The target is the ergosterol biosynthesis protein-like protein Erg28, from leotiomyceta.

Target sequence: MATILPSSIQDGYLPYLMLYTSVAGIAHTAWCYLSKDPASSMRMFRGPRSPTPTPLLAHVYAVKNLYTSVIRLYAVYHLNNRPLYNLAMLSYAGVLWLYFTEYAIWQTARGSDTLIPLATSGLGLVWMWVQSDWYLR

Starting minibinder: SLFEAMAAFVYFLIEQVKNPEGPNAKFARVMLKIITGIMVLLFGEPEVEEAIEEAIEVLKEVGHPDNEDAIETLEETLEEHRRKRQ

Predicted structure:
Amino acid sequence: MATILPSSIQDGYLPYLMLYTSVAGIAHTAWCYLSKDPASSMRMFRGPRSPTPTPLLAHVYAVKNLYTSVIRLYAVYHLNNRPLYNLAMLSYAGVLWLYFTEYAIWQTARGSDTLIPLATSGLGLVWMWVQSDWYLR
Amino acid sequence: SLFEAMAAFVYFLIEQVKNPEGPNAKFARVMLKIITGIMVLLFGEPEVEEAIEEAIEVLKEVGHPDNEDAIETLEETLEEHRRKRQ
């Protein structure tokens, strides 16, 4: 039995969403450093007004991903901890702000590649917000 | 396709409202209102109406007091879709 999985039957599906986003973020962090082509690792930022991506951009984004992923990874195992719960919500809100503004205002985000980040972060934020009384009881 | 993914998600949410005291039901009620509203804006498919009707039916069958706001919103969304289909 893998003891690292959330004790999640009682806790619903939110922990699996949080775990997915944390694992995906760590994987993308690794890809940002391992890939020699930032056009591949930063594909989501190939919008109409985006400059050619640089390795520095990929590394900065990778560090941001690492922080948000670690926050969510810790929070998923401590959903009754209000400070960690709030940090995880903030991490989703930050991603929503990033992708929304880069798509709608700065036009540096590629529309087809923003759907998954917006959907997962939106779902994460909404779920944690509306179910906070259940988890933080 | 986007339509198929959204429809599948709506049916997932319908399953979650069947346990109204669990950790998913409040989220599901909120998301049913949001996702069906988006689907009416984006699509004219008769399957949108079918999904909304099933959501309303299940919410009424469950009978939980917290479902009333969601039922009302979904009924308004259904009427909006029927007007667009005319």

All structures here, and all verdicts on whether a change helps, hurts or leaves binding alone, come from computation rather than measurement.

The first mutant is N24D. Binder Asn24, in helix 2, hydrogen-bonds to the backbone of target Tyr13 and rests against target Trp127. The mutant ranks better than the starting design and becomes the baseline. Asp24 keeps the backbone bond, lies against target Gly12 and Tyr13, and now hydrogen-bonds to Trp127, while binder Phe27 trades a contact with target Val130 for one with Gln131. Aspartate has nearly the shape of asparagine, but both of its terminal atoms accept hydrogen bonds, which probably suits a spot between a backbone NH and a tryptophan NH.

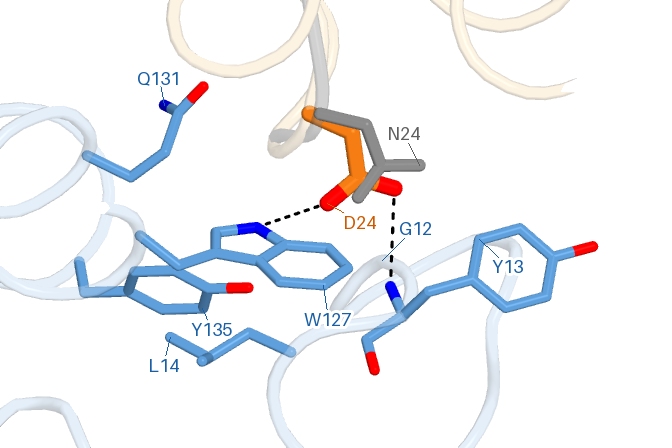
N24D, with the old side chain in gray, the new one in orange, and target residues including Gly12, Tyr13, Trp127 and Gln131 in blue. In every panel, a dashed line is a polar contact in that particular model; some don't hold up in repeat predictions, and the text doesn't count them.

M31L lies farther along helix 2, where binder Met31 touches target Leu123. This mutant is a poorer predicted binder, so the baseline stands. Leu31 still meets Leu123, but binder Asp24 no longer nestles against target Tyr13. With its present neighbors, the branched leucine may fit less easily than the flexible methionine and nudge the helix.

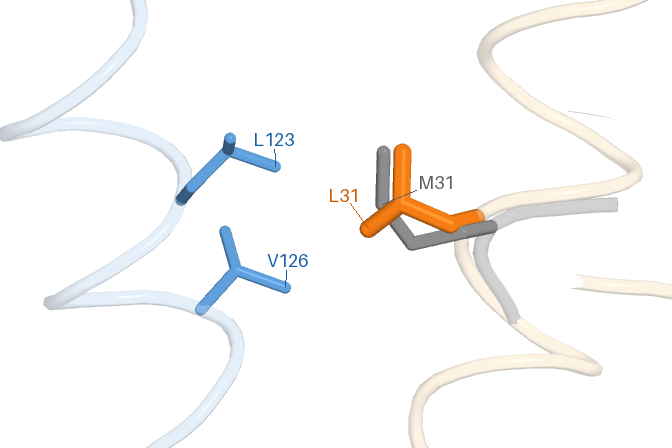
M31L beside target Leu123 and Val126.

E21W + P23L + A25L alters the start of helix 2 and the loop before it. Binder Glu21 makes a backbone hydrogen bond to target Trp134. Binder Pro23 sits against target Asp11, Gly12 and Trp134 and has a backbone bond to target Gln131, which binder Ala25 grazes. The combination is predicted to destabilize the complex severely and is dropped. The mutant cannot be placed reliably on the target, leaving no new contacts to read. Losing the rigid, well-connected proline is a plausible cause, but the three changes cannot be separated.

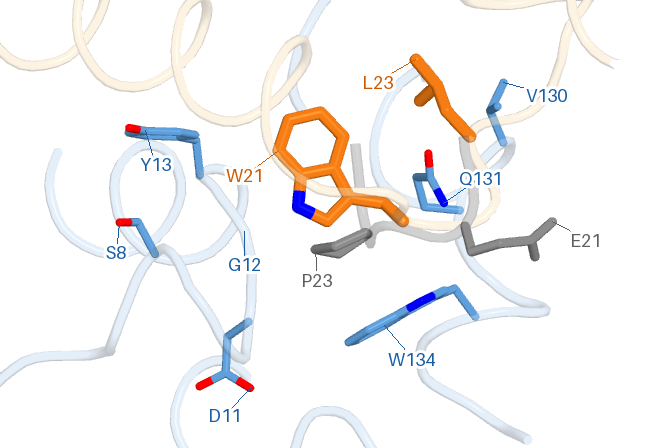
P23L and E21W laid onto the earlier design's pose, near target Asp11, Gly12, Gln131 and Trp134.

In helix 1, F9L replaces a binder phenylalanine that leans on target Leu123. The change is predicted to be harmful, and Phe9 stays. Leu9 has no lasting contact with the target. Leucine is still hydrophobic, so what is missing is probably the reach and broad face of the ring.

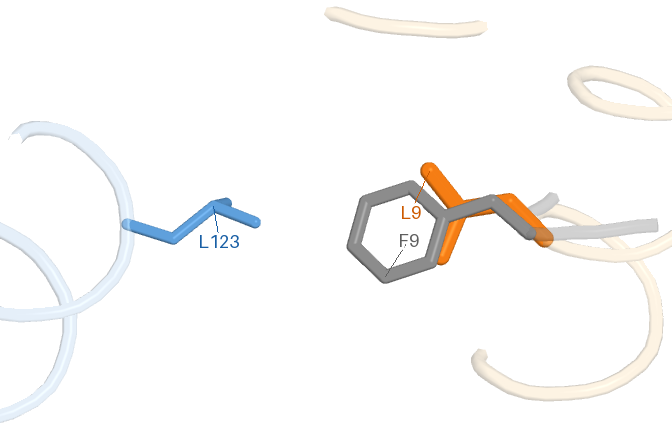
F9L with target Leu123.

E57S changes binder Glu57, a helix 3 residue that does not engage the target. It ranks about level with the baseline and is not adopted. Ser57 makes no steady contact either, suggesting that the interface depends little on the charge or length of this side chain.

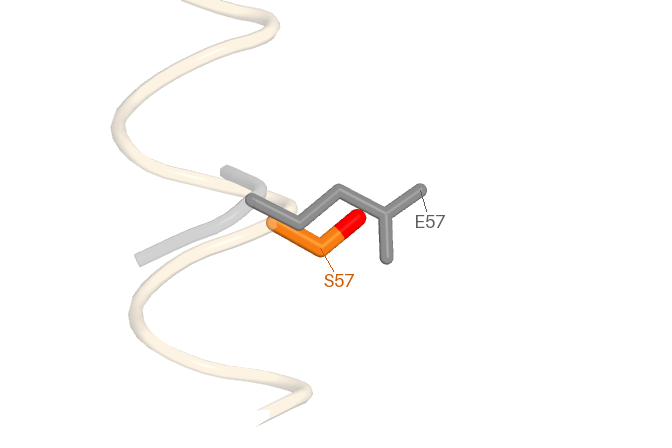
E57S, with no target residue near enough to draw.

E45N changes binder Glu45, a loop residue that also lacks a steady target contact. The mutant ranks worse and is set aside. Asn45 stays off the target, and the one difference at the interface is that binder Asp24 now presses against target Trp127. The contacts do not explain this result.

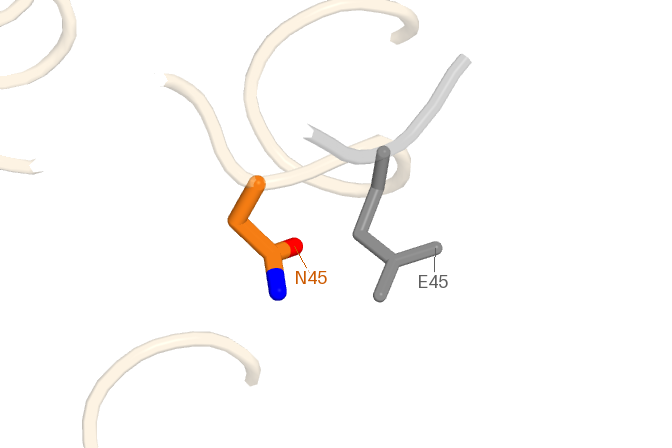
E45N, with no target residue within drawing distance.

F9Y adds a hydroxyl to the binder ring that meets target Leu123. The result is a far poorer predicted binder, and the baseline is unchanged. Tyr9 only brushes Leu123, binder Met31 loses that same partner, and binder Asp24 loses its hydrogen bond to target Trp127. A hydroxyl needs room and is costly to bury without a polar partner, so it may unsettle this greasy patch. Taken with F9L, this suggests the position needs a side chain that is both large and nonpolar.

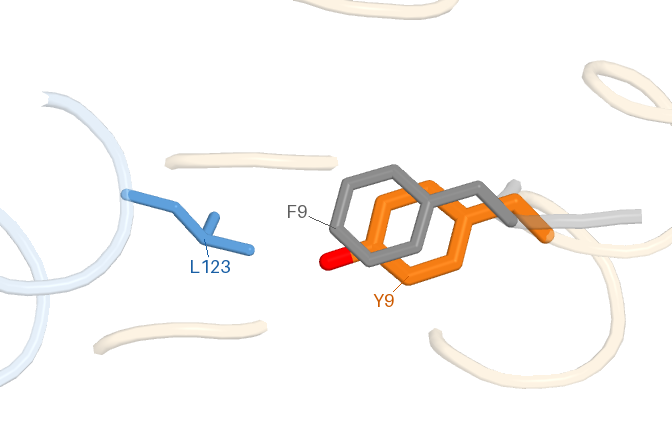
F9Y next to target Leu123.

Next comes F27S + M31L + E75K. Binder Phe27 lies across target Leu123, Val126, Trp127 and Gln131, with a backbone hydrogen bond to Gln131. Binder Met31 touches target Leu123, and binder Glu75, in helix 4, has no steady partner on the target. The set is predicted to stabilize the complex, and all three changes join N24D in the baseline. Ser27 hydrogen-bonds to target Gln131, and binder Asp24 exchanges its bond to Trp127 for one to Gln131. Binder Leu31 and Phe9 now both reach target Trp127 as well as Leu123. Removing the bulky ring may let these neighbors close around the tryptophan, though no single change can be credited. Recall that M31L alone ranks worse: the worth of a side chain can depend on what surrounds it.

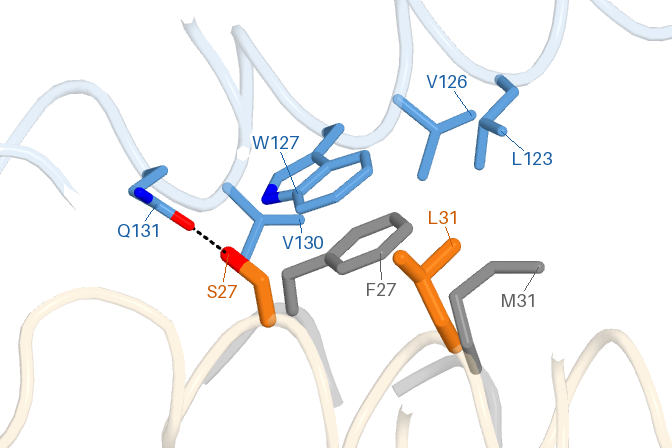
F27S and M31L facing target Leu123, Val126, Trp127, Val130 and Gln131.

In L2I + F12T + E21M, the replaced binder residues are Leu2, which grazes target Leu115, Phe12, which rests on target Tyr13 and Trp127, and Glu21, now only lightly touching target Trp134. The mutant ranks far worse and is discarded. No dependable bound arrangement emerges. The likeliest suspect is F12T, since a small threonine could hardly cover two aromatic partners, but it is not tested alone.

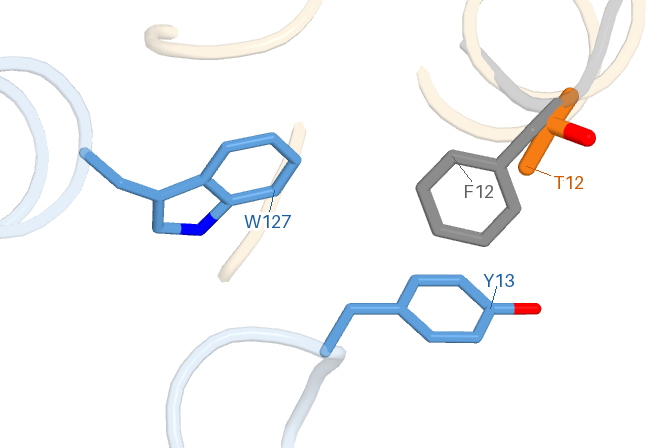
F12T with target Tyr13 and Trp127.

E4G + G44L + E80L changes binder residues in helix 1, a loop and helix 4, none in steady contact with the target. Together they are predicted to be harmless, but they bring no clear gain and are not kept. The new residues also stay off the target, although binder Ser27 picks up a contact with target Trp127. These sites apparently tolerate sizable shifts in chemistry, and an added contact need not improve a design.

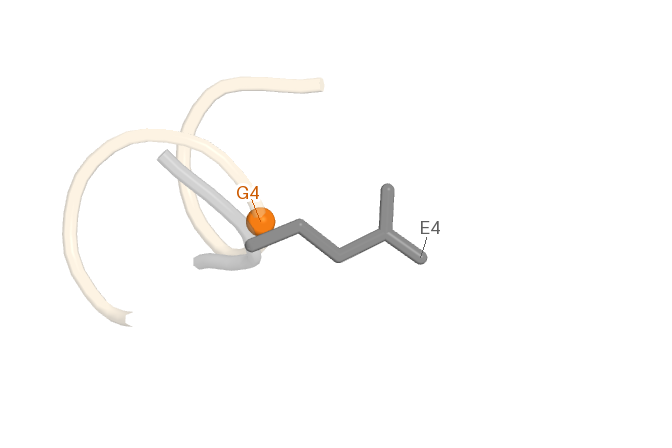
E4G, with no target residue close enough to appear.

D24G removes the side chain of binder Asp24, which touches target Gly12 and hydrogen-bonds to target Gln131 and the Tyr13 backbone. It is predicted to be very harmful, so Asp24 remains. The binder no longer has a trustworthy position on the target. Because this change stands alone, the loss can be assigned to position 24. The aspartate probably ties two separate stretches of the target chain to the binder, and glycine may also loosen the start of helix 2.

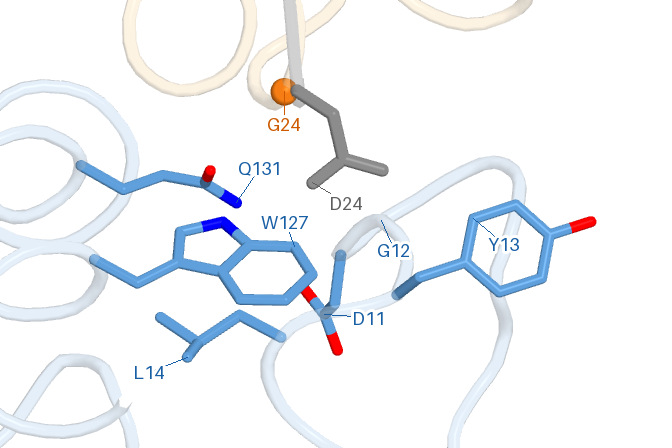
D24G laid onto the earlier design's pose, among target Gly12, Tyr13, Trp127 and Gln131.

L2I is now tried by itself, at the binder residue that skims target Leu115. Predicted binding is about the same, and the baseline keeps Leu2. Ile2 touches Leu115 just as faintly. This suggests that the trouble with L2I + F12T + E21M comes from one or both of its other changes.

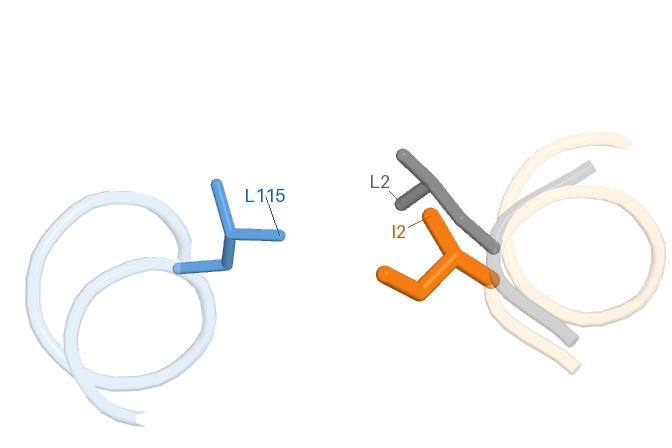
L2I beside target Leu115.

E80L also gets a mutant of its own, replacing a binder glutamate in helix 4 that has no regular contact with the target. The ranking hardly moves, and the change is not carried forward. Leu80 is likewise uninvolved, which is presumably why swapping a charge for a hydrophobic group matters so little.

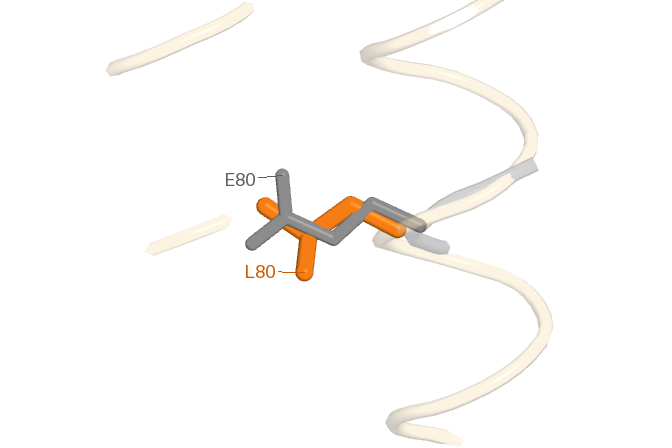
E80L, with no target residue in drawing range.

F12K + Q16K + G22S spans helix 1 and the following loop. Binder Phe12 contacts target Tyr13 and Trp127, binder Gln16 also lies against Tyr13, and binder Gly22 just reaches target Trp134. This mutant is a much poorer predicted binder and is rejected. Its placement is too uncertain to assign contacts. Two lysines would put positive charge against an aromatic surface that seems to favor a nonpolar ring, though losing the loop glycine could also contribute.

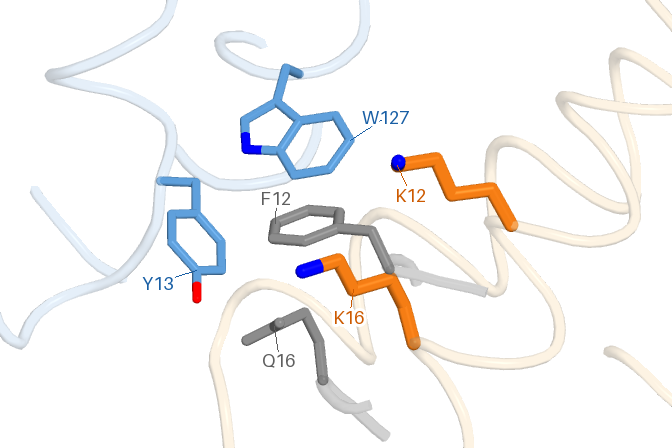
Q16K and F12K near target Tyr13 and Trp127.

F12Y changes only the binder ring that sits against target Tyr13 and Trp127. It is predicted to destabilize the complex greatly, and Phe12 is retained. Tyr12 still meets Tyr13 but loses Trp127, and binder Gln16 comes away from Tyr13. As at position 9, the hydroxyl probably lacks either space or a partner. Such sensitivity to one added oxygen strengthens the suspicion that position 12 contributes to the poor showing of the mutants carrying F12T and F12K.

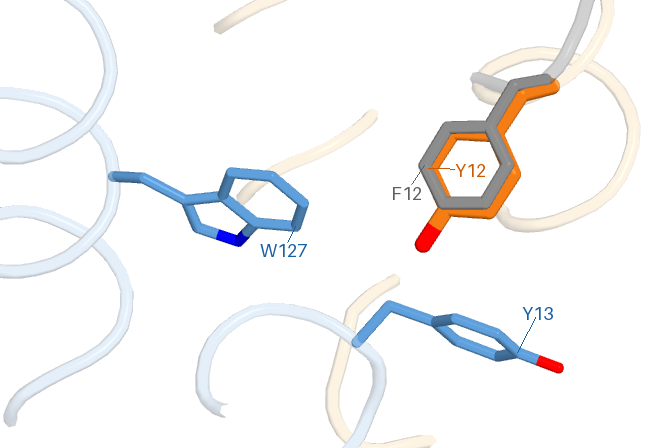
F12Y alongside target Tyr13 and Trp127.

F3M + S27F + L31M restores two starting residues in helix 2 and alters binder Phe3, which has no steady target contact. In the baseline, binder Ser27 hydrogen-bonds to target Gln131, and binder Leu31 touches target Leu123 and Trp127. The mutant ranks worse and is not kept. Phe27 covers target Val126, Trp127 and Gln131, and both it and binder Lys26 make backbone bonds to Gln131. However, binder Met31 and Phe9 reach Leu123 without reaching Trp127, and binder Asp24 switches its bond from Gln131 back to Trp127. This largely undoes the earlier rearrangement while Lys75 is still present, which points to Ser27 and Leu31 as a useful pair, although an effect of F3M cannot be excluded.

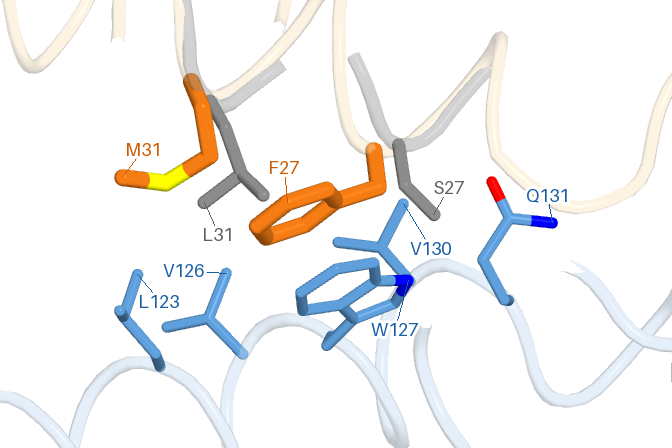
S27F and L31M with target Leu123, Val126, Trp127, Val130 and Gln131.

A7I enlarges binder Ala7, a helix 1 residue without a lasting target contact. The change is predicted to be harmless but no real help, so the baseline holds. Ile7 does not engage the target either. It probably points away from the helix face that carries Phe9 and Phe12.

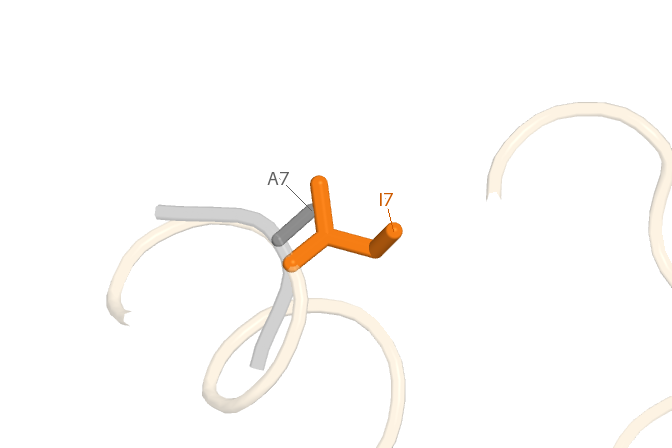
A7I, with no target residue near enough to be shown.

F12M + E21T + D24S replaces three binder residues: Phe12, which lies on target Tyr13 and Trp127; Glu21, which brushes target Trp134; and Asp24, which touches target Gly12 and bonds to target Gln131 and the Tyr13 backbone. The mutant ranks far worse, leaving the baseline in place. No reliable complex is predicted. Methionine remains hydrophobic and serine can still hydrogen-bond, but they may be poor stand-ins for a flat ring and a carboxylate. Each change's share of the loss is unknown.

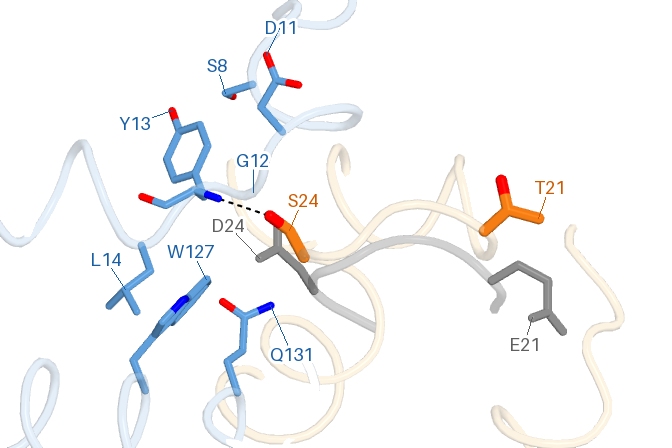
D24S and E21T near target Asp11, Gly12, Tyr13, Trp127 and Gln131.

The best design overall carries N24D + F27S + M31L + E75K. It ranks far better than the starting design, and its interface is predicted with confidence.

Final sequence: SLFEAMAAFVYFLIEQVKNPEGPDAKSARVLLKIITGIMVLLFGEPEVEEAIEEAIEVLKEVGHPDNEDAIETLKETLEEHRRKRQ

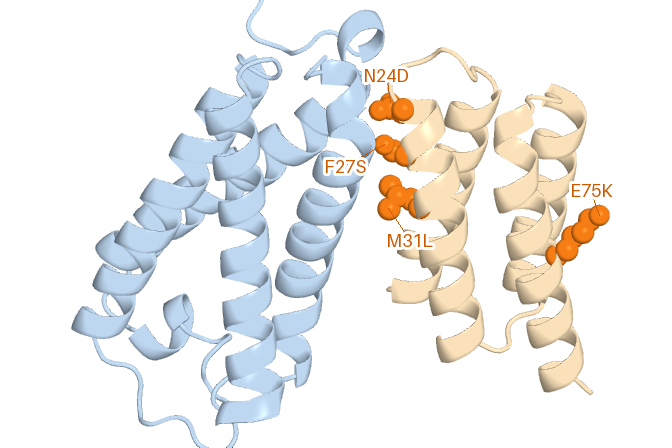
The whole final complex, with the target in pale blue, the binder in pale orange, and side chains that differ from the start as orange spheres.

Against this target, the predictions favor a nonpolar cluster beside a small network of hydrogen bonds. The cluster covers target Tyr13, Leu123 and Trp127. Binder Phe9 and Leu31 each bridge Leu123 and Trp127, while binder Phe12 bridges Tyr13 and Trp127, with Gln16 adding to the cover on Tyr13. Of the residues tried, phenylalanine is preferred at both 9 and 12. Leucine at 31 is favored in the company of a small serine at 27, and disfavored when introduced beside Phe27.

For the polar network, the predictions favor aspartate at binder position 24, bonded to the target's Tyr13 backbone and Gln131, with Ser27 also bonded to Gln131. Nearby, binder Pro23 fits against target Asp11, Gly12 and Trp134, binder Lys26 forms a salt bridge with target Asp133, and both Lys26 and binder Val30 touch target Val130. These look worth preserving, although Pro23 is changed only in combination and the other two are untested.

The changes to avoid, by these predictions, are tyrosine at binder position 9 or 12, a smaller side chain such as leucine at 9, glycine at 24, and combinations that remove Phe12 or Pro23. Changes away from the interface mostly make little predicted difference, but E45N shows that they still need checking.